The target was the putative anti-silencing protein ASF 1 like protein from Metakinetoplastina.

Target sequence: MSIQPIVQLLEIELIGDNPSSYTQPMHWRMRLEALEALDDTISIAFVWVGSAASPNHDQVLDSFDVGPLAQGVTEFTMECDPPQVELVPTQEVLGVTILVISFQYREQEFLRVGYYTQVAYFDGRMNNCPPPVPQVELMGRFIAMPRPTVTVTPIAWNGGPSEGREALEPR

Starting minibinder sequence: SEEVHLILEGIDLDDRRAIAKALKRLYIALLSLGLTQEDIADVIEEMLEQAEIARREGKSLRVTVYERDGEVVVVFTIE

In silico complex, binder last:
């Protein structure tokens, strides 16, 4: 039998308009199930991949601690800061990239959820001939909610470092 | 008459960044051909579905964008 993670994501929802303004915070609702009580918090980080070509432009938008979780289902909401356009290479601002949501326990990532995102001006004419300086207040952000990518990684939950852990190494 | 505008192949379907990079090339091509953001979003959703099918089957995905008689056509081939 495979080893199941103690914490599982049951539901994730982006609340509000989608697409929304590029500068508007994102409001997320999540439901986590803990199969047994945990002694420490779950850390959740939102990372905006500013350029798919290079991790040098990844932005941690926000990070939250949840719990410690009791056995059962916990539901919560969180508000995530928008990306800062100045930290994205100008030629990479428009188009498709990724929002990554990383779930860690005791500094071990056990779940990674990725959403492909689109950034574009609301006015299609501006997309065809974009201003040389991004006009961020005129830009929208669309998150492809039906098609998340999900990676589950076995970790050490309550025991020694490799208890229940696969030998798979992150890339 | 037909004019090919983009061919995407050799995408590492297990690599989110590789897929995002391919999607960005598709986005730029479709935008230059005059598609709306809503139309492009629909094509991106279809590409993501086809990529998942190809990944699960251990196959490759090719995406071809061409123009036929003023109409933009996007073809997803799993091979």
């Amino acid at each position: 039998m495979s080893i199941q993670p103690i914490v599982q994501l049951l539901e994730i929802e982006l609340i509000g308009d989608n697409p929304s303004s590029y500068t508007q915070p994102m409001h997320w609702r999540m439901r986590l199930e803990a199969l047994e009580a945990l002694d420490d918090t779950i850390s959740i980080a939102f990372v905006w991949v500013g350029s798919a070509a290079s991790p040098n432009h990844d932005q941690v938008l926000d990070s939250f601690d949840v719990g410690p979780l009791a056995q059962g289902v916990t539901e919560f909401t969180m508000e995530c800061d928008p990306p800062q356009v100045e930290l994205v290479p100008t030629q990479e601002v428009l188009g498709v990239t990724i929002l990554v949501i990383s779930f860690q326990y005791r500094e071990q990532e056990f779940l990674r959820v990725g959403y492909y995102t689109q950034v574009a001006y609301f006015d299609g004419r501006m997309n065809n001939c974009p201003p040389p300086v991004p006009q961020v207040e005129l830009m929208g952000r669309f998150i492809a909610m039906p098609r998340p990518t999900v990676t589950v990684t076995p970790i050490a939950w309550n025991g020694g470092p490799s208890e229940g852990r696969e030998a798979l190494e992150p890339r | 008459s037909e004019e090919v505008h983009l061919i995407l192949e050799g995408i590492d379907l297990d690599d989110r960044r590789a897929i995002a990079k391919a999607l960005k090339r598709l986005y730029i091509a479709l935008l230059s051909l005059g598609l709306t953001q809503e139309d492009i979003a629909d094509v991106i959703e279809e590409m993501l579905e086809q990529a998942e099918i190809a990944r699960r089957e251990g196959k490759s995905l090719r995406v071809t964008v061409y123009e036929r008689d003023g109409e933009v056509v996007v073809v997803f081939t799993i091979e």

All structures and binding effects described here were predicted by computation, and none was measured in the laboratory.

The first variant carried K24I, in helix 1 of the binder. The starting sequence, which served as the working design, could not be placed reliably on the target, so K24 had no known partners. Relative to the working design, K24I was predicted to be detrimental to binding. The variant's placement was also uncertain. A long, positive side chain had given way to a branched hydrocarbon, but there were no contacts to explain the loss.

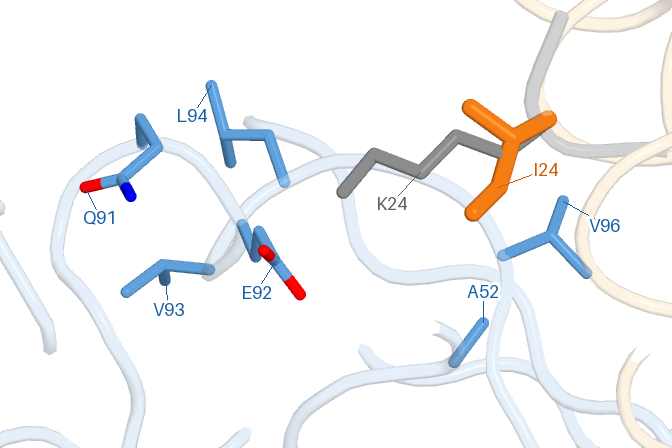
Close-up of binder substitution K24I, with the old side chain gray, the new one orange, and target residues including Q91, E92 and V96 blue. Each close-up shows one of several predicted models, with close polar atoms joined by dashes; a bond that most other predictions lack is treated as absent in the text.

L48Y put an aromatic ring with a hydroxyl into binder helix 2, replacing a leucine whose contacts were likewise undefined. Its computed effect on binding was detrimental. No partners could be assigned to the tyrosine, so a poor fit of the larger ring was only one possible cause.

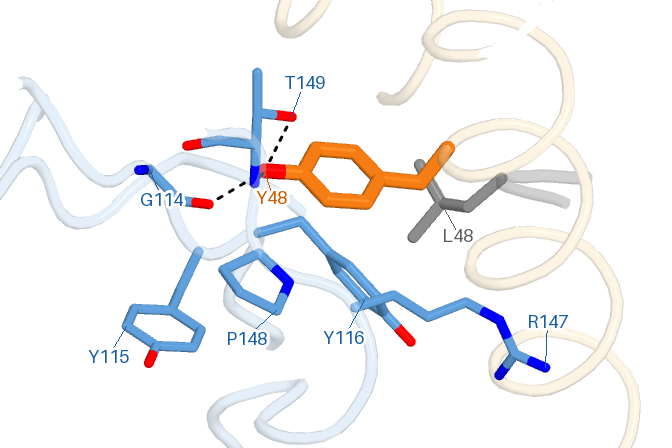
L48Y on the binder, shown with target residues including Y116, R147, P148 and T149.

L48E exchanged the same leucine for a negatively charged glutamate. In the predictions this variant underperformed the working design, and it did not settle into a dependable position on the target. Taken with L48Y, it hinted that the position preferred an aliphatic side chain to an aromatic or charged one. L48 was retained.

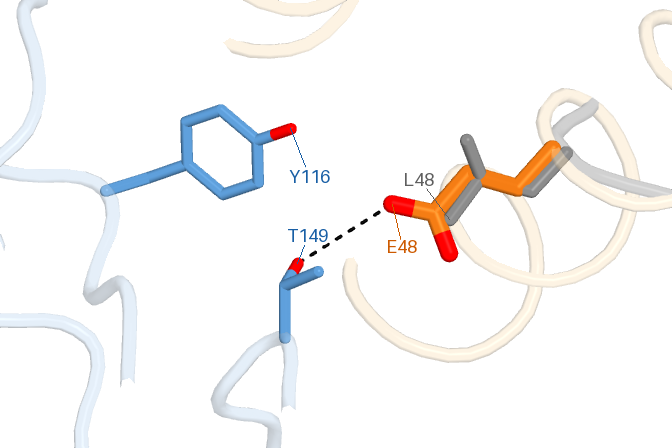
L48E beside target Y116 and T149, with the old binder laid onto the new pose.

K21A trimmed a lysine in binder helix 1, with no established target contacts, down to a methyl group. Predicted binding was about flat against the working design. The arrangement of the complex stayed unresolved, and the result suggested only that the lysine's charge and length mattered little in this background. The substitution was not kept.

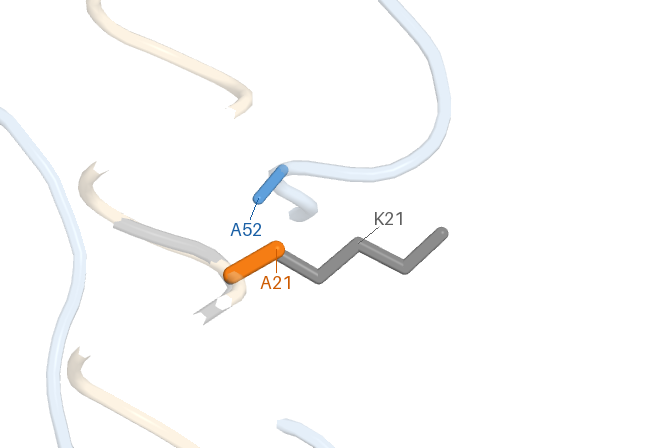
K21A on the binder, shown with target A52.

L31I, also in helix 1, swapped a leucine with unknown partners for its isomer. This substitution was expected to be roughly neutral for binding relative to the working design. Again no trustworthy interface emerged. Moving the branch point left size and hydrophobicity nearly the same, which may be why so little changed, and the starting sequence remained the working design.

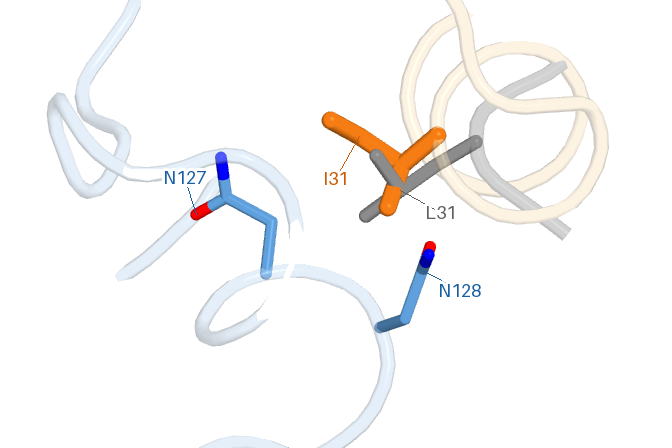
L31I on the binder, shown with target N127 and N128.

A20Q replaced a small alanine in binder helix 1, whose target neighbors were uncertain, with a longer polar amide. The modelled effect on binding was detrimental. The glutamine could not be located against the target with any confidence, so it was unclear whether its bulk or its polarity was responsible.

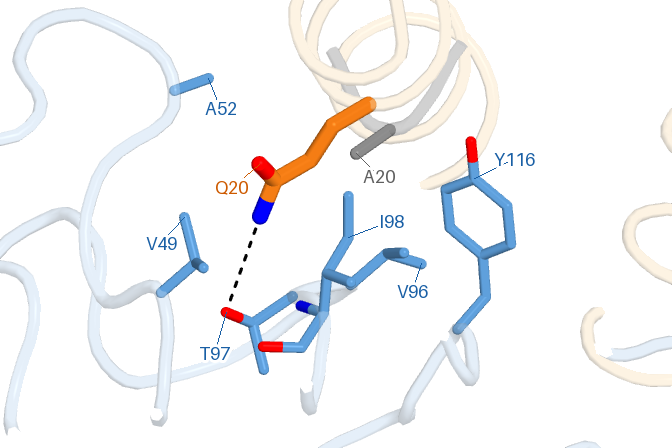
A20Q on the binder, among target residues including V96, I98 and Y116.

A20D put a short, acidic side chain in place of that same alanine. The variant fell below the working design in predicted binding and gave no reliable contacts. Both replacements at position 20 were larger and more polar than alanine, so a small nonpolar residue seemed the better match. Aspartate's low helix propensity may have added to its cost. A20 stayed.

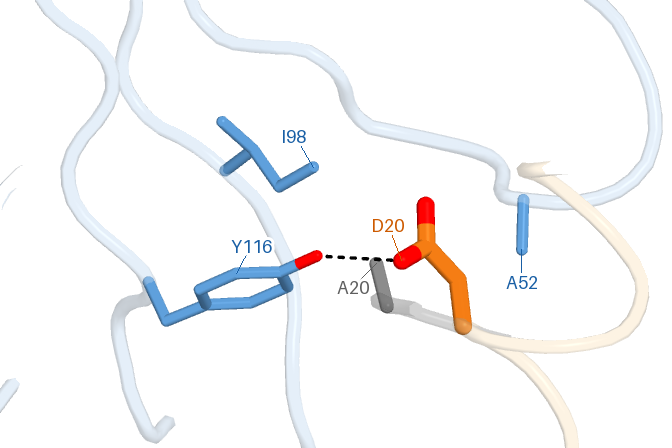
A20D on the binder, shown with target A52, I98 and Y116.

R16N exchanged an arginine in binder helix 1, also without assignable contacts, for a short, neutral asparagine. Computed binding was about level with the working design, and the binding geometry remained in doubt. Removing this positive charge was apparently not enough to help in the starting background. R16N was set aside.

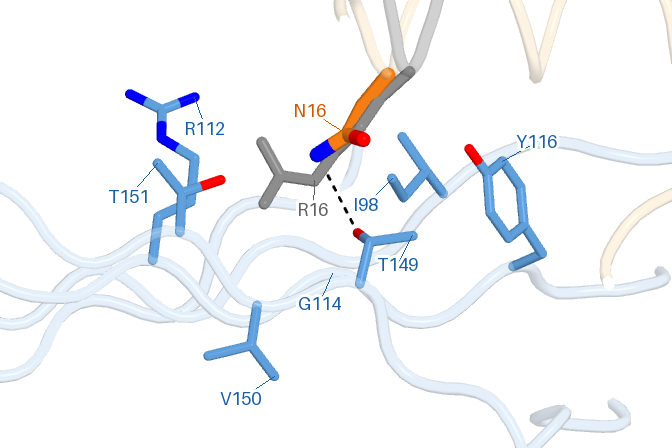
R16N on the binder, among target residues including R112, Y116, T149 and T151.

L31N returned to the leucine at binder position 31, still without defined partners, and introduced a polar amide of similar size. Relative to the working design, it was predicted to be strongly beneficial for binding. The binder now took up a well-defined position, with the N31 side chain hydrogen bonding to the backbone of target N127. Neither leucine nor isoleucine can make such a bond, so this directional contact plausibly helped to fix the orientation of helix 1. The L31N variant became the working design.

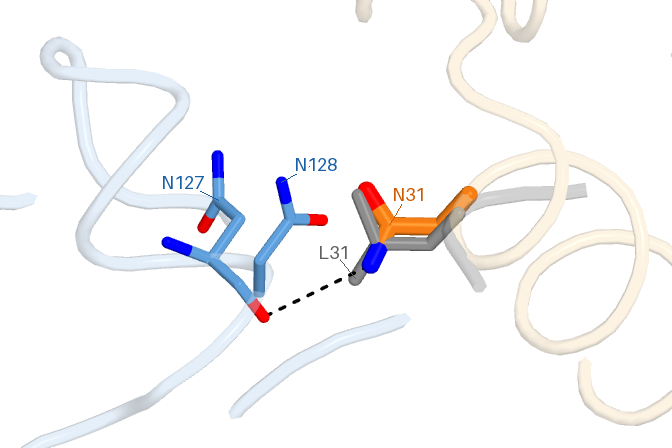
L31N on the binder, shown with target N127 and N128.

L48F was made on this new background, where binder L48 lay against target Y116 and R147. Its predicted effect on binding was severely detrimental. The phenylalanine still touched Y116, but met target P148 and T149 instead of R147. Changes extended beyond the site. Binder I44 gained contact with target V96, while binder R16 lost both its backbone hydrogen bond to Y116 and its packing against T149, and binder A20 came away from Y116.

The rigid ring probably shifted the way the binder sat and loosened helix 1. That reading agreed with the earlier loss from tyrosine, while glutamate may have lacked the nonpolar surface needed here. The working design kept L48.

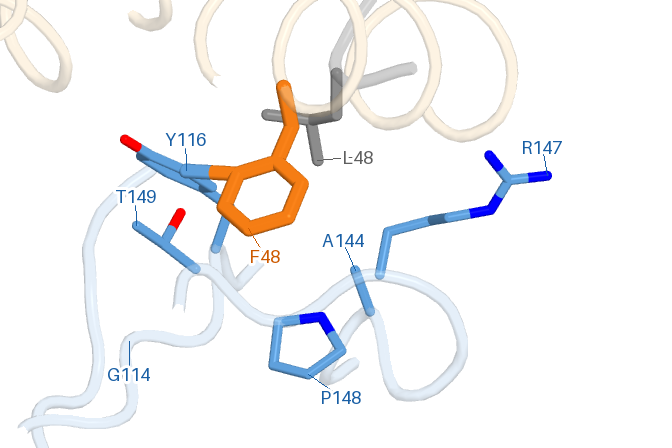
L48F on the binder, among target residues including Y116, R147, P148 and T149.

I7V removed one carbon from an isoleucine in binder strand 1 that made no persistent contact with the target. The variant approximately matched the working design in predicted binding. Valine did not engage the target consistently either, as might be expected for a conservative change outside the interface. It was not carried forward.

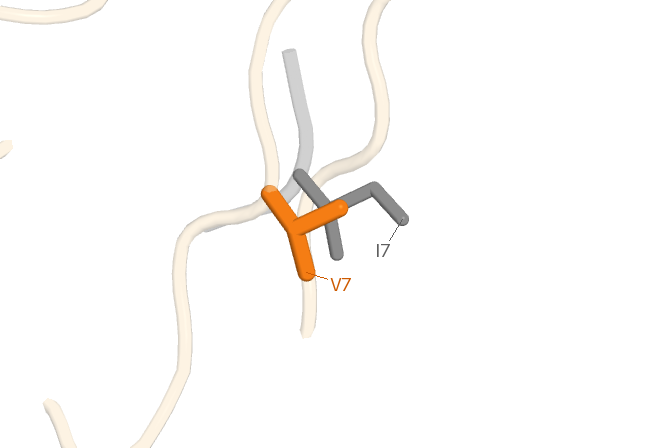
I7V on the binder, with no target residue near enough to be drawn.

R16E reversed the charge at binder position 16. In the working design, the arginine rested against target R112 and T149 and hydrogen bonded to their backbones, as well as to the side chains of target T149 and T151. Its own backbone bonded to target Y116, and its positive charge lay close to that of R112. With R16E on the binder, predicted binding was up against the working design.

The glutamate formed a salt bridge with R112, packed against target I98, and kept hydrogen bonds to Y116 and T149. Turning a repulsion into an attraction likely outweighed the hydrogen bonds given up. The neutral result of R16N was consistent with a need for an actual negative charge, although that comparison came from a different background. The working design became R16E+L31N.

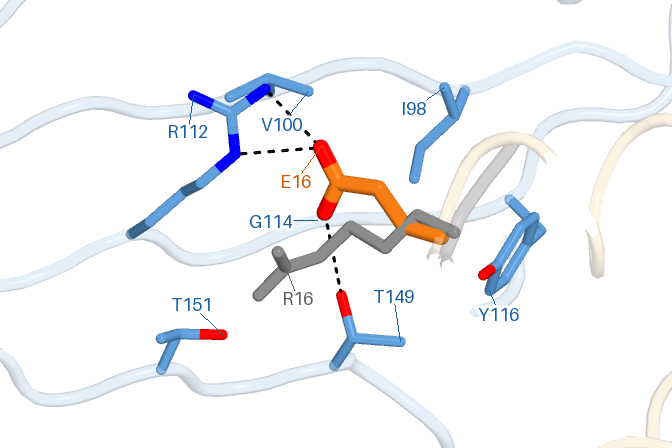
R16E on the binder, among target residues including I98, R112, Y116 and T149.

E45L replaced a glutamate in binder helix 2, which leaned on target P146, with a hydrophobic leucine. The substitution was expected to be beneficial for binding relative to the working design. Leucine kept the P146 contact and also reached target F142 and A144. These residues form a nonpolar patch, which a hydrocarbon side chain probably covered better than a carboxylate that prefers to stay in water.

Other contacts adjusted too. Binder K24 gained a hydrogen bond to the backbone of target Q91, and binder I44 came against target Q118. Binder E16 traded its hydrogen bond with target T149 for packing, and binder Y27 lost contact with target V96. E45L was kept, making the working design R16E+L31N+E45L.

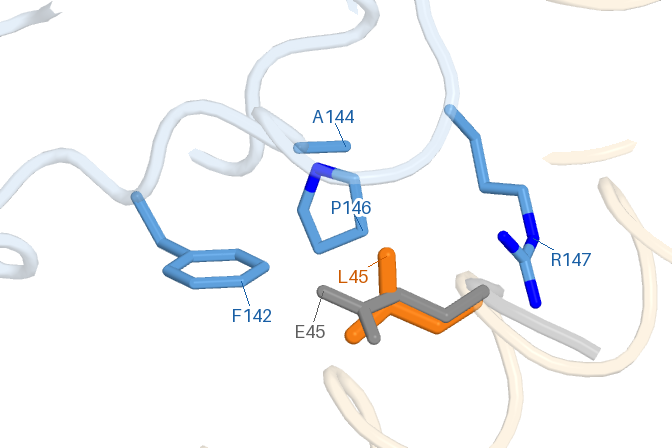
E45L on the binder, shown with target F142, A144, P146 and R147.

L45G removed the binder side chain that covered target F142, A144 and P146. Its computed effect on binding was detrimental. The glycine backbone made a hydrogen bond to target R147, but the position no longer touched the nonpolar patch, and binder E16 stopped packing against target T149. The new bond apparently did not make up for the lost hydrophobic contact, and glycine may also have made helix 2 less stable. Leucine, favored over both glutamate and glycine, remained.

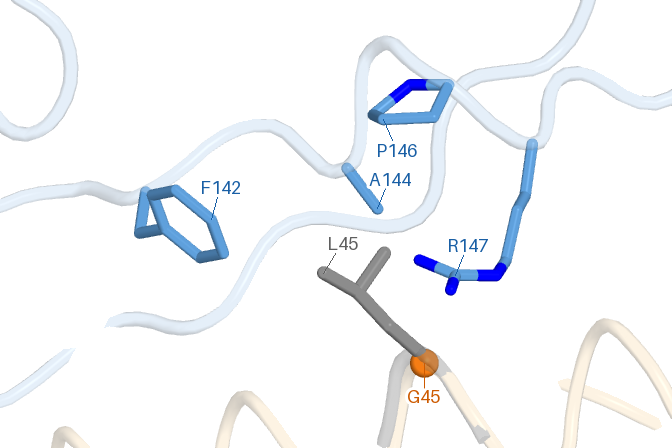
L45G on the binder, shown with target F142, A144, P146 and R147.

Q37E converted an amide in binder helix 2 to a carboxylate of almost the same shape. Q37 had hydrogen bonded to target Q118 through both backbone and side chain, and sat against target A120. The variant was predicted to underperform the working design. Glutamate preserved those interactions and added a hydrogen bond to target N127, while binder N31 gained packing against N127, so the contacts did not explain the decline. The cost of partly burying a charge without a salt bridge was one possibility. Q37 was retained.

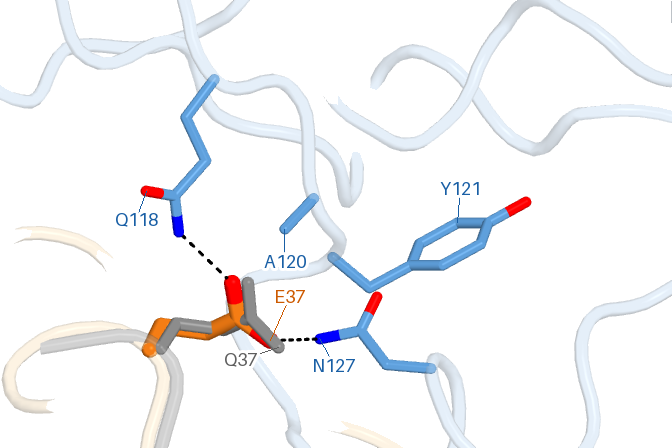
Q37E on the binder, shown with target Q118, A120, Y121 and N127.

The best design overall was R16E+L31N+E45L. It ranked far above the starting sequence in predicted binding, and its interface was modelled with confidence.

Final minibinder sequence: SEEVHLILEGIDLDDERAIAKALKRLYIALNSLGLTQEDIADVILEMLEQAEIARREGKSLRVTVYERDGEVVVVFTIE

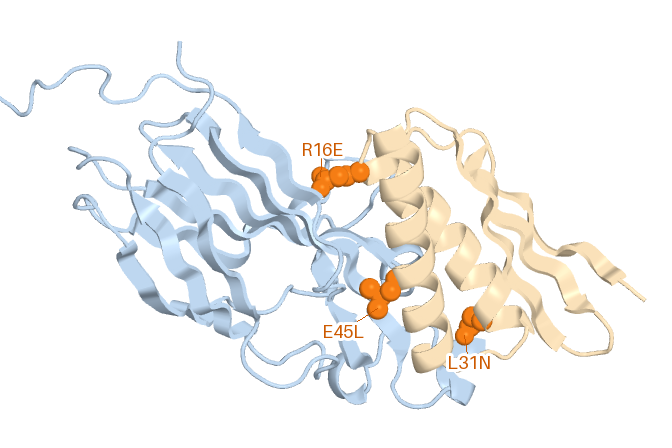
The whole final complex, with the target pale blue, the binder pale orange, and the side chains introduced by R16E+L31N+E45L as orange spheres.

The predictions favored a binder that laid two helices across the target's strands and neighboring loops, with each side chain matched to the local surface. The best-supported choices were a glutamate at binder position 16 to pair with target R112, an asparagine at 31 to bond to the backbone of target N127, and a leucine at 45 to cover target F142, A144 and P146. They also favored a leucine at 48 against target Y116 and R147, a small alanine at 20 against target I98 and Y116, and a neutral glutamine at 37 beside target Q118.

The remaining interface positions were identified from the final model, with less evidence about their side-chain preferences. Binder I19, L23, Y27, A41 and I44 together packed over target G95, V96, Y116, Q118 and F142, and binder K21 touched target A52. Binder R17, K24 and E49 formed salt bridges with target D58, E92 and R147, respectively.

On the binder, the predictions argued against an aromatic ring or an acid at 48, larger polar residues at 20, isoleucine at 24, and a negative charge at 37. They likewise disfavored a positive charge at 16, purely aliphatic side chains at 31, and glutamate or glycine at 45, where the target offered a nonpolar surface.